The large ribosomal subunit protein bL17 of Dictyoglomus thermophilum poses a mixed chemical problem. Its largely helical site sets leucines, isoleucines and a tryptophan among many arginines and lysines, so a binder must cover greasy surface while accommodating positive charge.

Target sequence: MRHRKAYRKLSKPTPQRKALLKALLISLFKHGKIVTTLPRAKEVTRIAEKLLTIAKEDSVHHRRLVYAWLQDRELVRKVFVDIAPKYKDRNGGYTRILKLGMRRGDAAEQAVIELV

Starting minibinder, 84 residues: MSLKEQMNEIYQEAYNRFIEDFGLSEKEAAKFANLFRTIFETFVFGGEPVDESLLSEEQKQQILKDLRAFISEFFENLEEYANQ

Computed backbone of the complex, before any changes:
Amino acid sequence: MRHRKAYRKLSKPTPQRKALLKALLISLFKHGKIVTTLPRAKEVTRIAEKLLTIAKEDSVHHRRLVYAWLQDRELVRKVFVDIAPKYKDRNGGYTRILKLGMRRGDAAEQAVIELV
Amino acid sequence: MSLKEQMNEIYQEAYNRFIEDFGLSEKEAAKFANLFRTIFETFVFGGEPVDESLLSEEQKQQILKDLRAFISEFFENLEEYANQ
């Protein structure tokens, strides 16, 4: 009956976790909305909100920083030109998590992440 | 030294590289270092506080190894953008 929840994230290989979060983040910026598990949604929103805060000021250095994570020039352009300007007058709160609940108690809760 | 202190030393090294190798101001280097810390710690710890007493020495060493690899890849990606 003992639960060691603090250890579960350390048991997964680091490259696989990085690839998963990167793919989810890319999908969020491309489509504006994704569905994933609630823990992953929380992780993606932390990163997405930091990237969008940086992207509100468009500069070569800021594009390099965002590119270093996304590694997709066209997506970086979309983030800086099409997405981030919508949040110019806002400090944070660029994403929303909508909990979808779950029907069977053993499965991870699902959630929707949306760009606001 | 604690894991947190050892990680902070590595983050300080990255901050210094942003200034020395990329010519960023201290303000911009702090922004870049903070993003780097946020991404790495989110991806390793899920954004929850870590209790070091629950980690074996082997787990701590693996975290530090992963952080150094992450930094190395991150700076490589920064250079890739500049070369295109």

All structures and outcomes here are computed, not measured. Each round makes one mutation in the reference, the best binder so far.

## Round 1: I39K

Binder I39, in helix 2, rests against target I47 and W69. What happens with lysine here?

Prediction: The variant underperforms badly in silico. No reliable pose emerges, so its contacts are unknown, but burying a charge against hydrophobic side chains is probably costly.

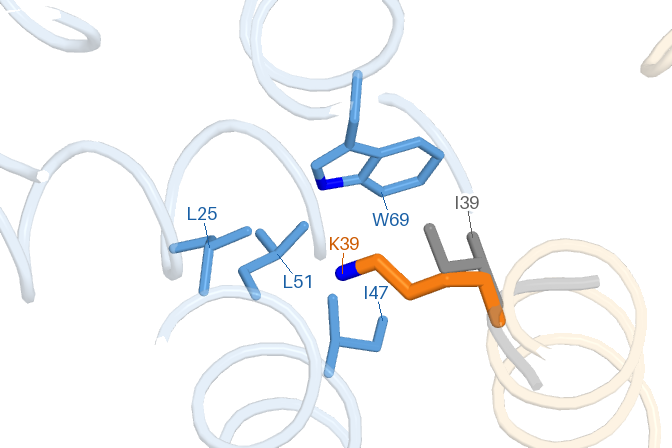
I39K overlaid on the reference pose near target L25, I47, L51 and W69, with the old side chain gray, the new one orange and target residues blue. Here and below, any dashes link polar atoms that lie close in one sampled model; the text counts only contacts that most of the models share.

## Round 2: D66E

In helix 3, binder D66 hydrogen-bonds to target T14. Does one more methylene matter?

Prediction: Predicted binding is greatly improved, and D66E enters the reference. Glutamate keeps the hydrogen bond and also packs against T14, suggesting that its longer reach fits better.

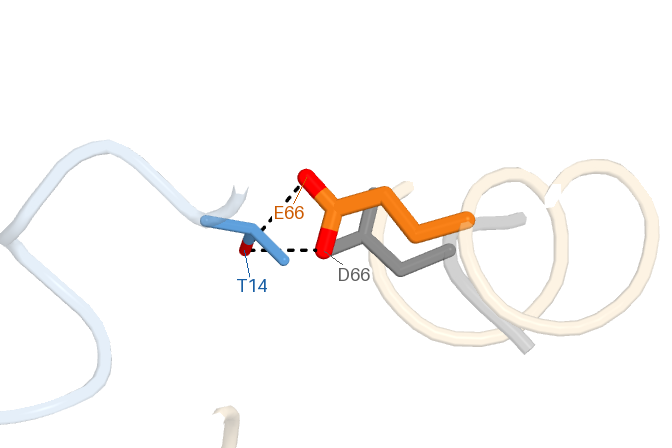
D66E beside target T14.

## Round 3: E28R

Binder E28, in helix 2, hydrogen-bonds to target H62 and lies near the like-charged target E57. How does a charge reversal fare?

Prediction: E28R is predicted to destabilize the complex strongly. Arginine finds no lasting partner, the pose shifts, and binder E66 loses its hydrogen bond to target T14. The H62 bond may matter more than relief from charge repulsion.

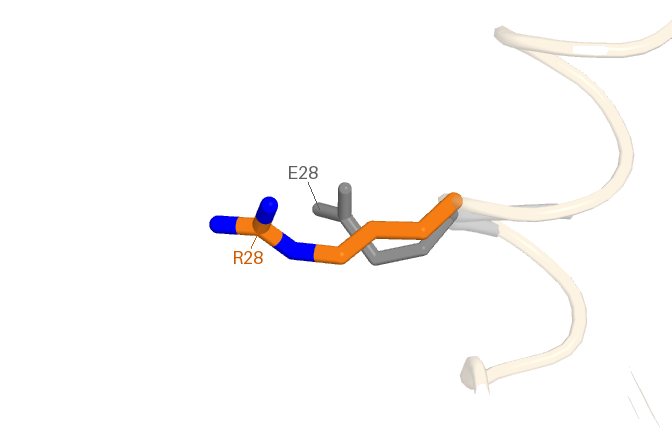
E28R, with the old binder overlaid on the new pose and no target residue near enough to draw.

## Round 4: Q84R

The binder's terminal Q84 lies against target R73 and hydrogen-bonds to it. What does arginine do here?

Prediction: Predicted binding is reduced. R84 holds no steady contact with the target, plausibly because the two arginines repel.

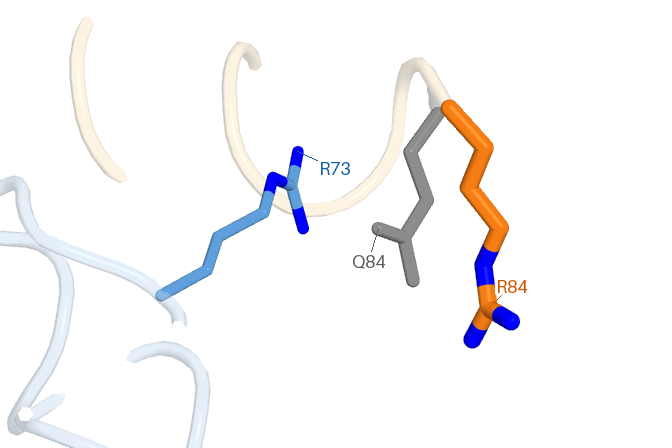
Q84R with target R73.

## Round 5: L78Y

Binder L78, in helix 3, touches target R64 and A68, with a backbone hydrogen bond to R64. How does tyrosine compare?

Prediction: It underperforms in silico. Y78 keeps the R64 contacts, hydrogen-bonds to target H61 and trades A68 for L65, while binder E66 loses its packing against target T14. The larger ring may disturb the fit more than its new bond repays.

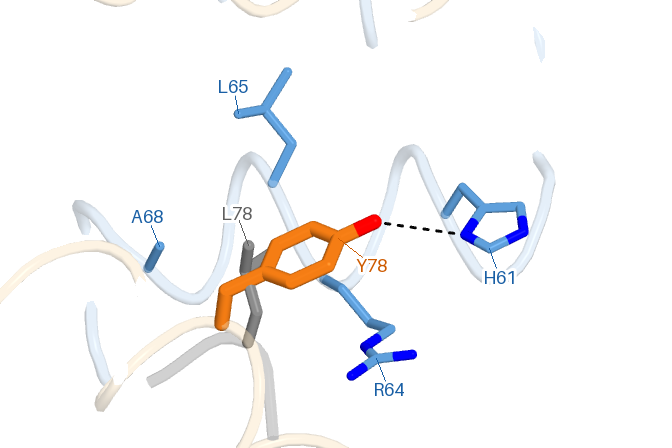
L78Y among target H61, R64, L65 and A68.

## Round 6: I39H

What follows when histidine takes the place of binder I39 against target I47 and W69?

Prediction: Predicted binding is sharply reduced, and the binder cannot be placed with confidence. Like lysine, the polar imidazole probably suits this hydrophobic patch poorly.

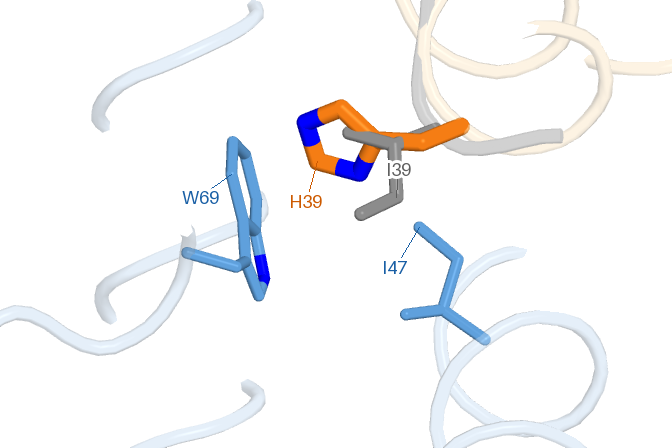
I39H overlaid on the reference pose, with target I47 and W69.

## Round 7: F22R

From helix 1, binder F22 leans on target R64. What is the effect of swapping its ring for arginine?

Prediction: The mutation is predicted to destabilize the complex severely, leaving no trustworthy pose. An aromatic face can pair favorably with arginine, whereas a second positive charge likely repels it.

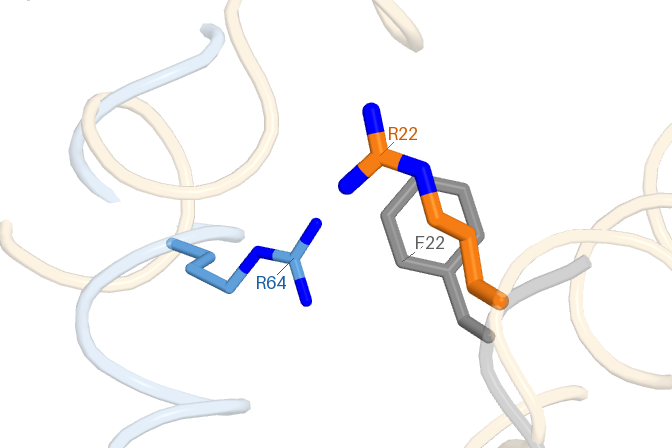
F22R overlaid on the reference pose, with target R64.

## Round 8: E66Q

Binder E66 packs against and hydrogen-bonds to target T14. How does its neutral counterpart, glutamine, perform?

Prediction: Q66 underperforms by a wide margin in silico. Both contacts persist, so they do not explain the drop. With round 2, this suggests that the position needs both length and negative charge, perhaps because the target is so basic.

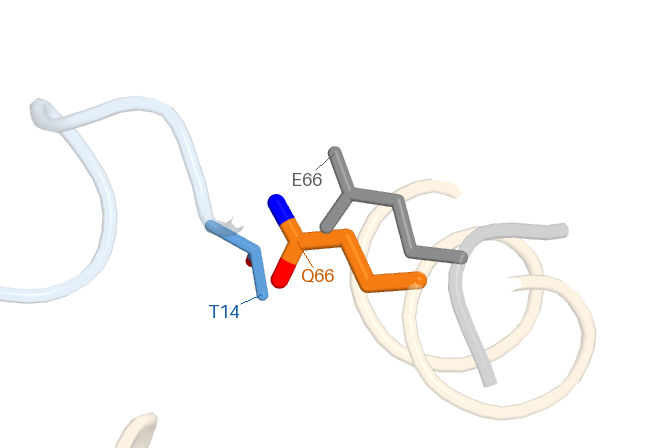
E66Q beside target T14.

## Round 9: N34T

Binder N34, in helix 2, only grazes target K50. Does threonine make a difference?

Prediction: Predicted binding is greatly reduced. T34 has no persistent target contact, and among other shifts, binder E28 loses its bond to target H62. The cause may be indirect, since β-branched threonine tends to sit poorly in helices.

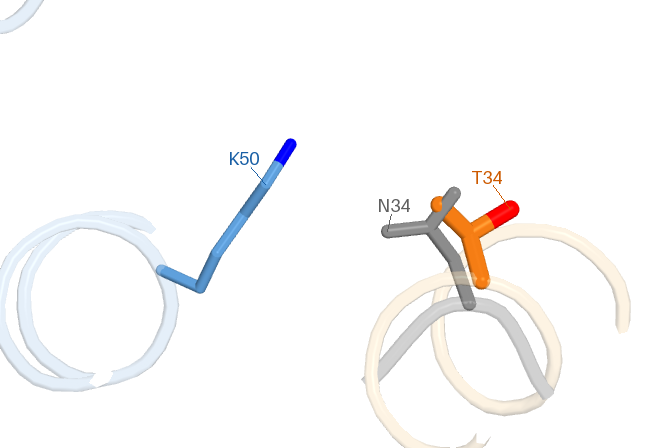
N34T with target K50.

## Round 10: L55M

In a binder loop, L55 touches target L10. What comes of substituting methionine?

Prediction: A large destabilization of the complex is predicted. M55 meets target Y7 instead. Losing the L10 contact may contribute, though the exchange hardly explains so large an effect.

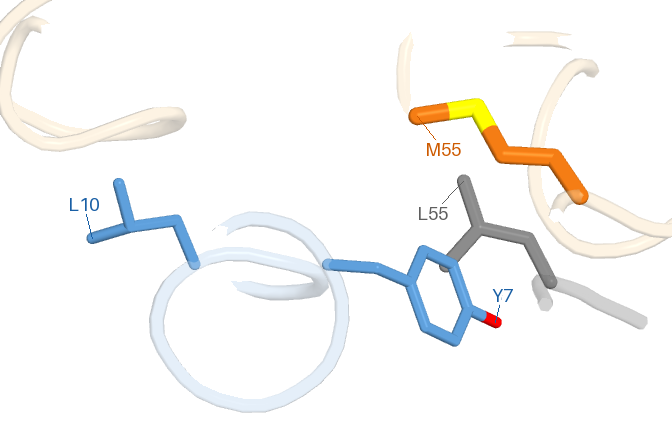
L55M with target Y7 and L10.

## Round 11: L24T

Binder L24, in the loop after helix 1, sits against target H61. How does threonine fare here?

Prediction: L24T underperforms in silico. The H61 contact remains, but a shorter, more polar side chain may cover the ring less well.

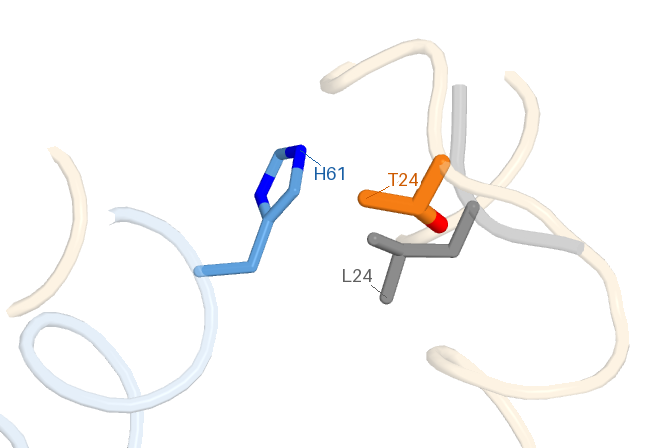
L24T beside target H61.

## Round 12: F43I

Binder F43, in helix 2, contacts target T14 and K18 and has a backbone hydrogen bond to R17. What changes with isoleucine?

Prediction: F43I outperforms the reference in silico and is carried forward with D66E. I43 keeps the K18 and R17 contacts and meets target P13 and W69 in place of T14. A compact hydrophobe may settle more easily beside the tryptophan.

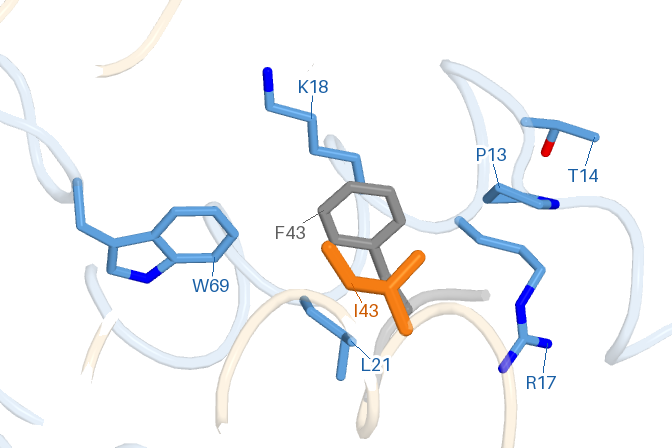
F43I among target P13, T14, R17, K18, L21 and W69.

## Round 13: F22Y

Binder F22 still lies against target R64. What does adding a hydroxyl do?

Prediction: Predicted binding is essentially unchanged, so F22 stays. Tyrosine keeps the contact, and binder E79 gains a salt bridge to R64 without evident benefit. Given round 7, the aromatic ring seems to be what counts.

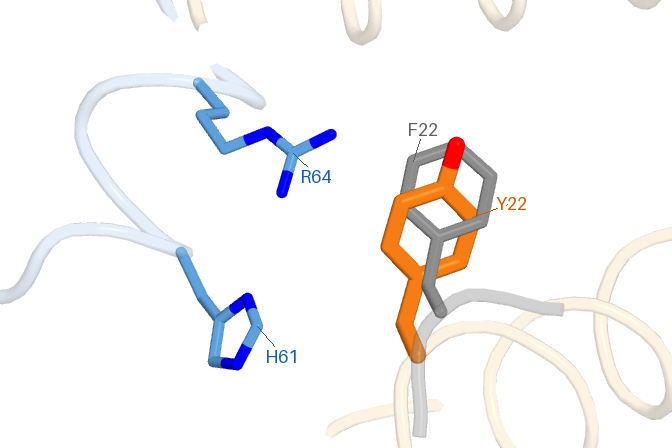
F22Y with target H61 and R64.

## Round 14: I39V

Valine is one carbon smaller than binder I39, which contacts target I47 and W69. How does it compare?

Prediction: It is predicted to destabilize the complex, though less than lysine or histidine does. Both contacts survive, but the salt bridge from binder K31 to target E57 is lost, as is a backbone bond from binder D51 to target Y7. Valine probably offers suitable chemistry with too little volume.

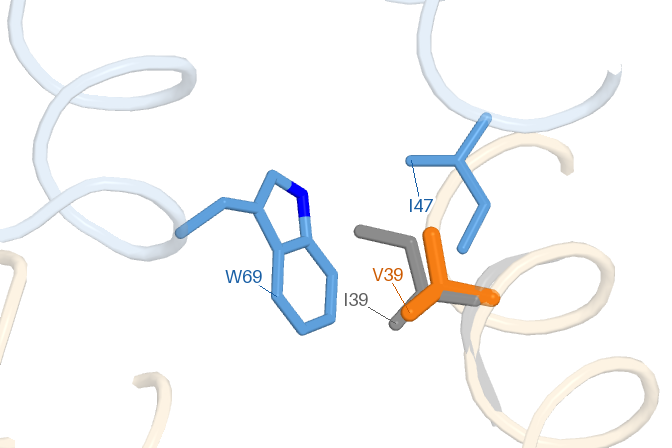
I39V with target I47 and W69.

## Round 15: V44E

Binder V44, in helix 2, touches target P13. What results from placing an acid here?

Prediction: Predicted binding is about the same, and the reference keeps V44. Glutamate hydrogen-bonds to target T14 and forms a salt bridge with target R17. Lost packing and the cost of shedding water may cancel these gains.

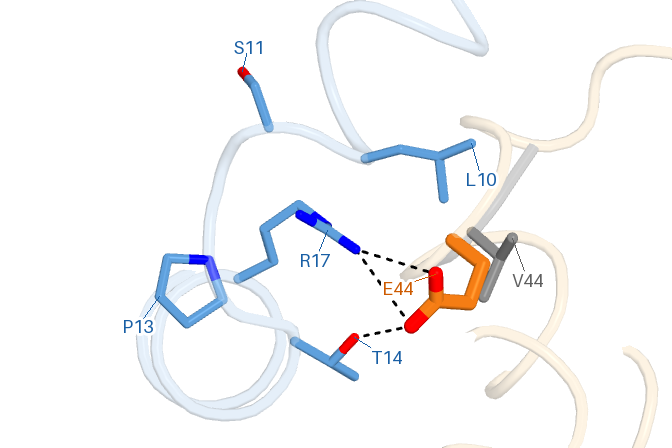
V44E among target L10, S11, P13, T14 and R17.

## Round 16: F74M

In helix 3, binder F74 packs against target L65 and A68. How does methionine perform?

Prediction: F74M is predicted to stabilize the complex and joins the reference. M74 contacts target A68 and W69. Binder F36 now reaches target L65 and binder F32 reaches target H62, while binder F70 leaves target K18 and W69. The flexible chain may let its neighbors repack.

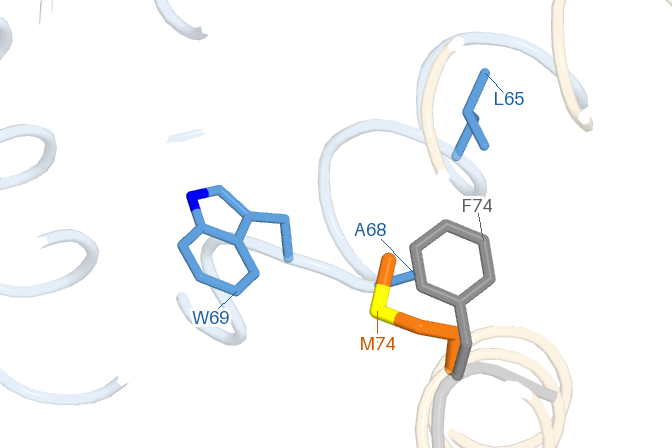
F74M with target L65, A68 and W69.

## What this target wants

The best design combines D66E, F43I and F74M. It far outperforms the start in silico, with a confidently predicted interface.

Final sequence: MSLKEQMNEIYQEAYNRFIEDFGLSEKEAAKFANLFRTIFETIVFGGEPVDESLLSEEQKQQILKELRAFISEMFENLEEYANQ

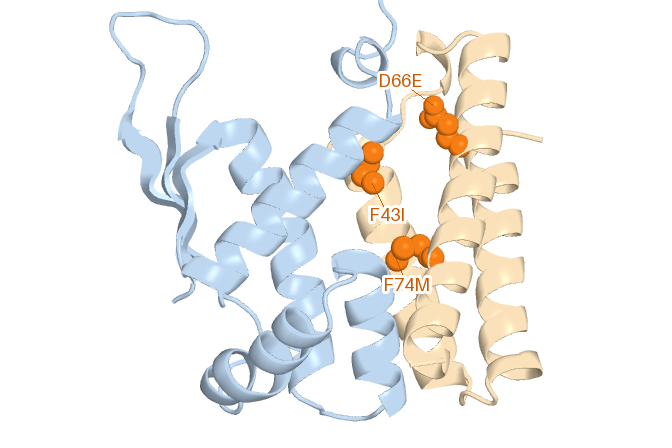
The final complex, with the target pale blue, the binder pale orange and the side chains changed by D66E, F43I and F74M as orange spheres.

The predictions favor a hydrophobic center around target I47, A68 and W69, served by binder isoleucines at 39 and 43 and methionine at 74. Binder F32, L35, N77 and Y81 also line the modelled interface, though no round tests them.

Around this center, they favor binder glutamates at 66 and 28, facing target T14 and H62, an aromatic ring at 22 against target R64, and glutamine at 84 beside target R73. Leucine at binder positions 24, 55 and 78 and asparagine at 34 each beat the one alternative tried.

They disfavor polar or undersized side chains at binder position 39, a shortened or neutralized acid at 66, and arginine at 22, 28 or 84. An extra hydrogen bond or salt bridge does not by itself ensure better predicted binding.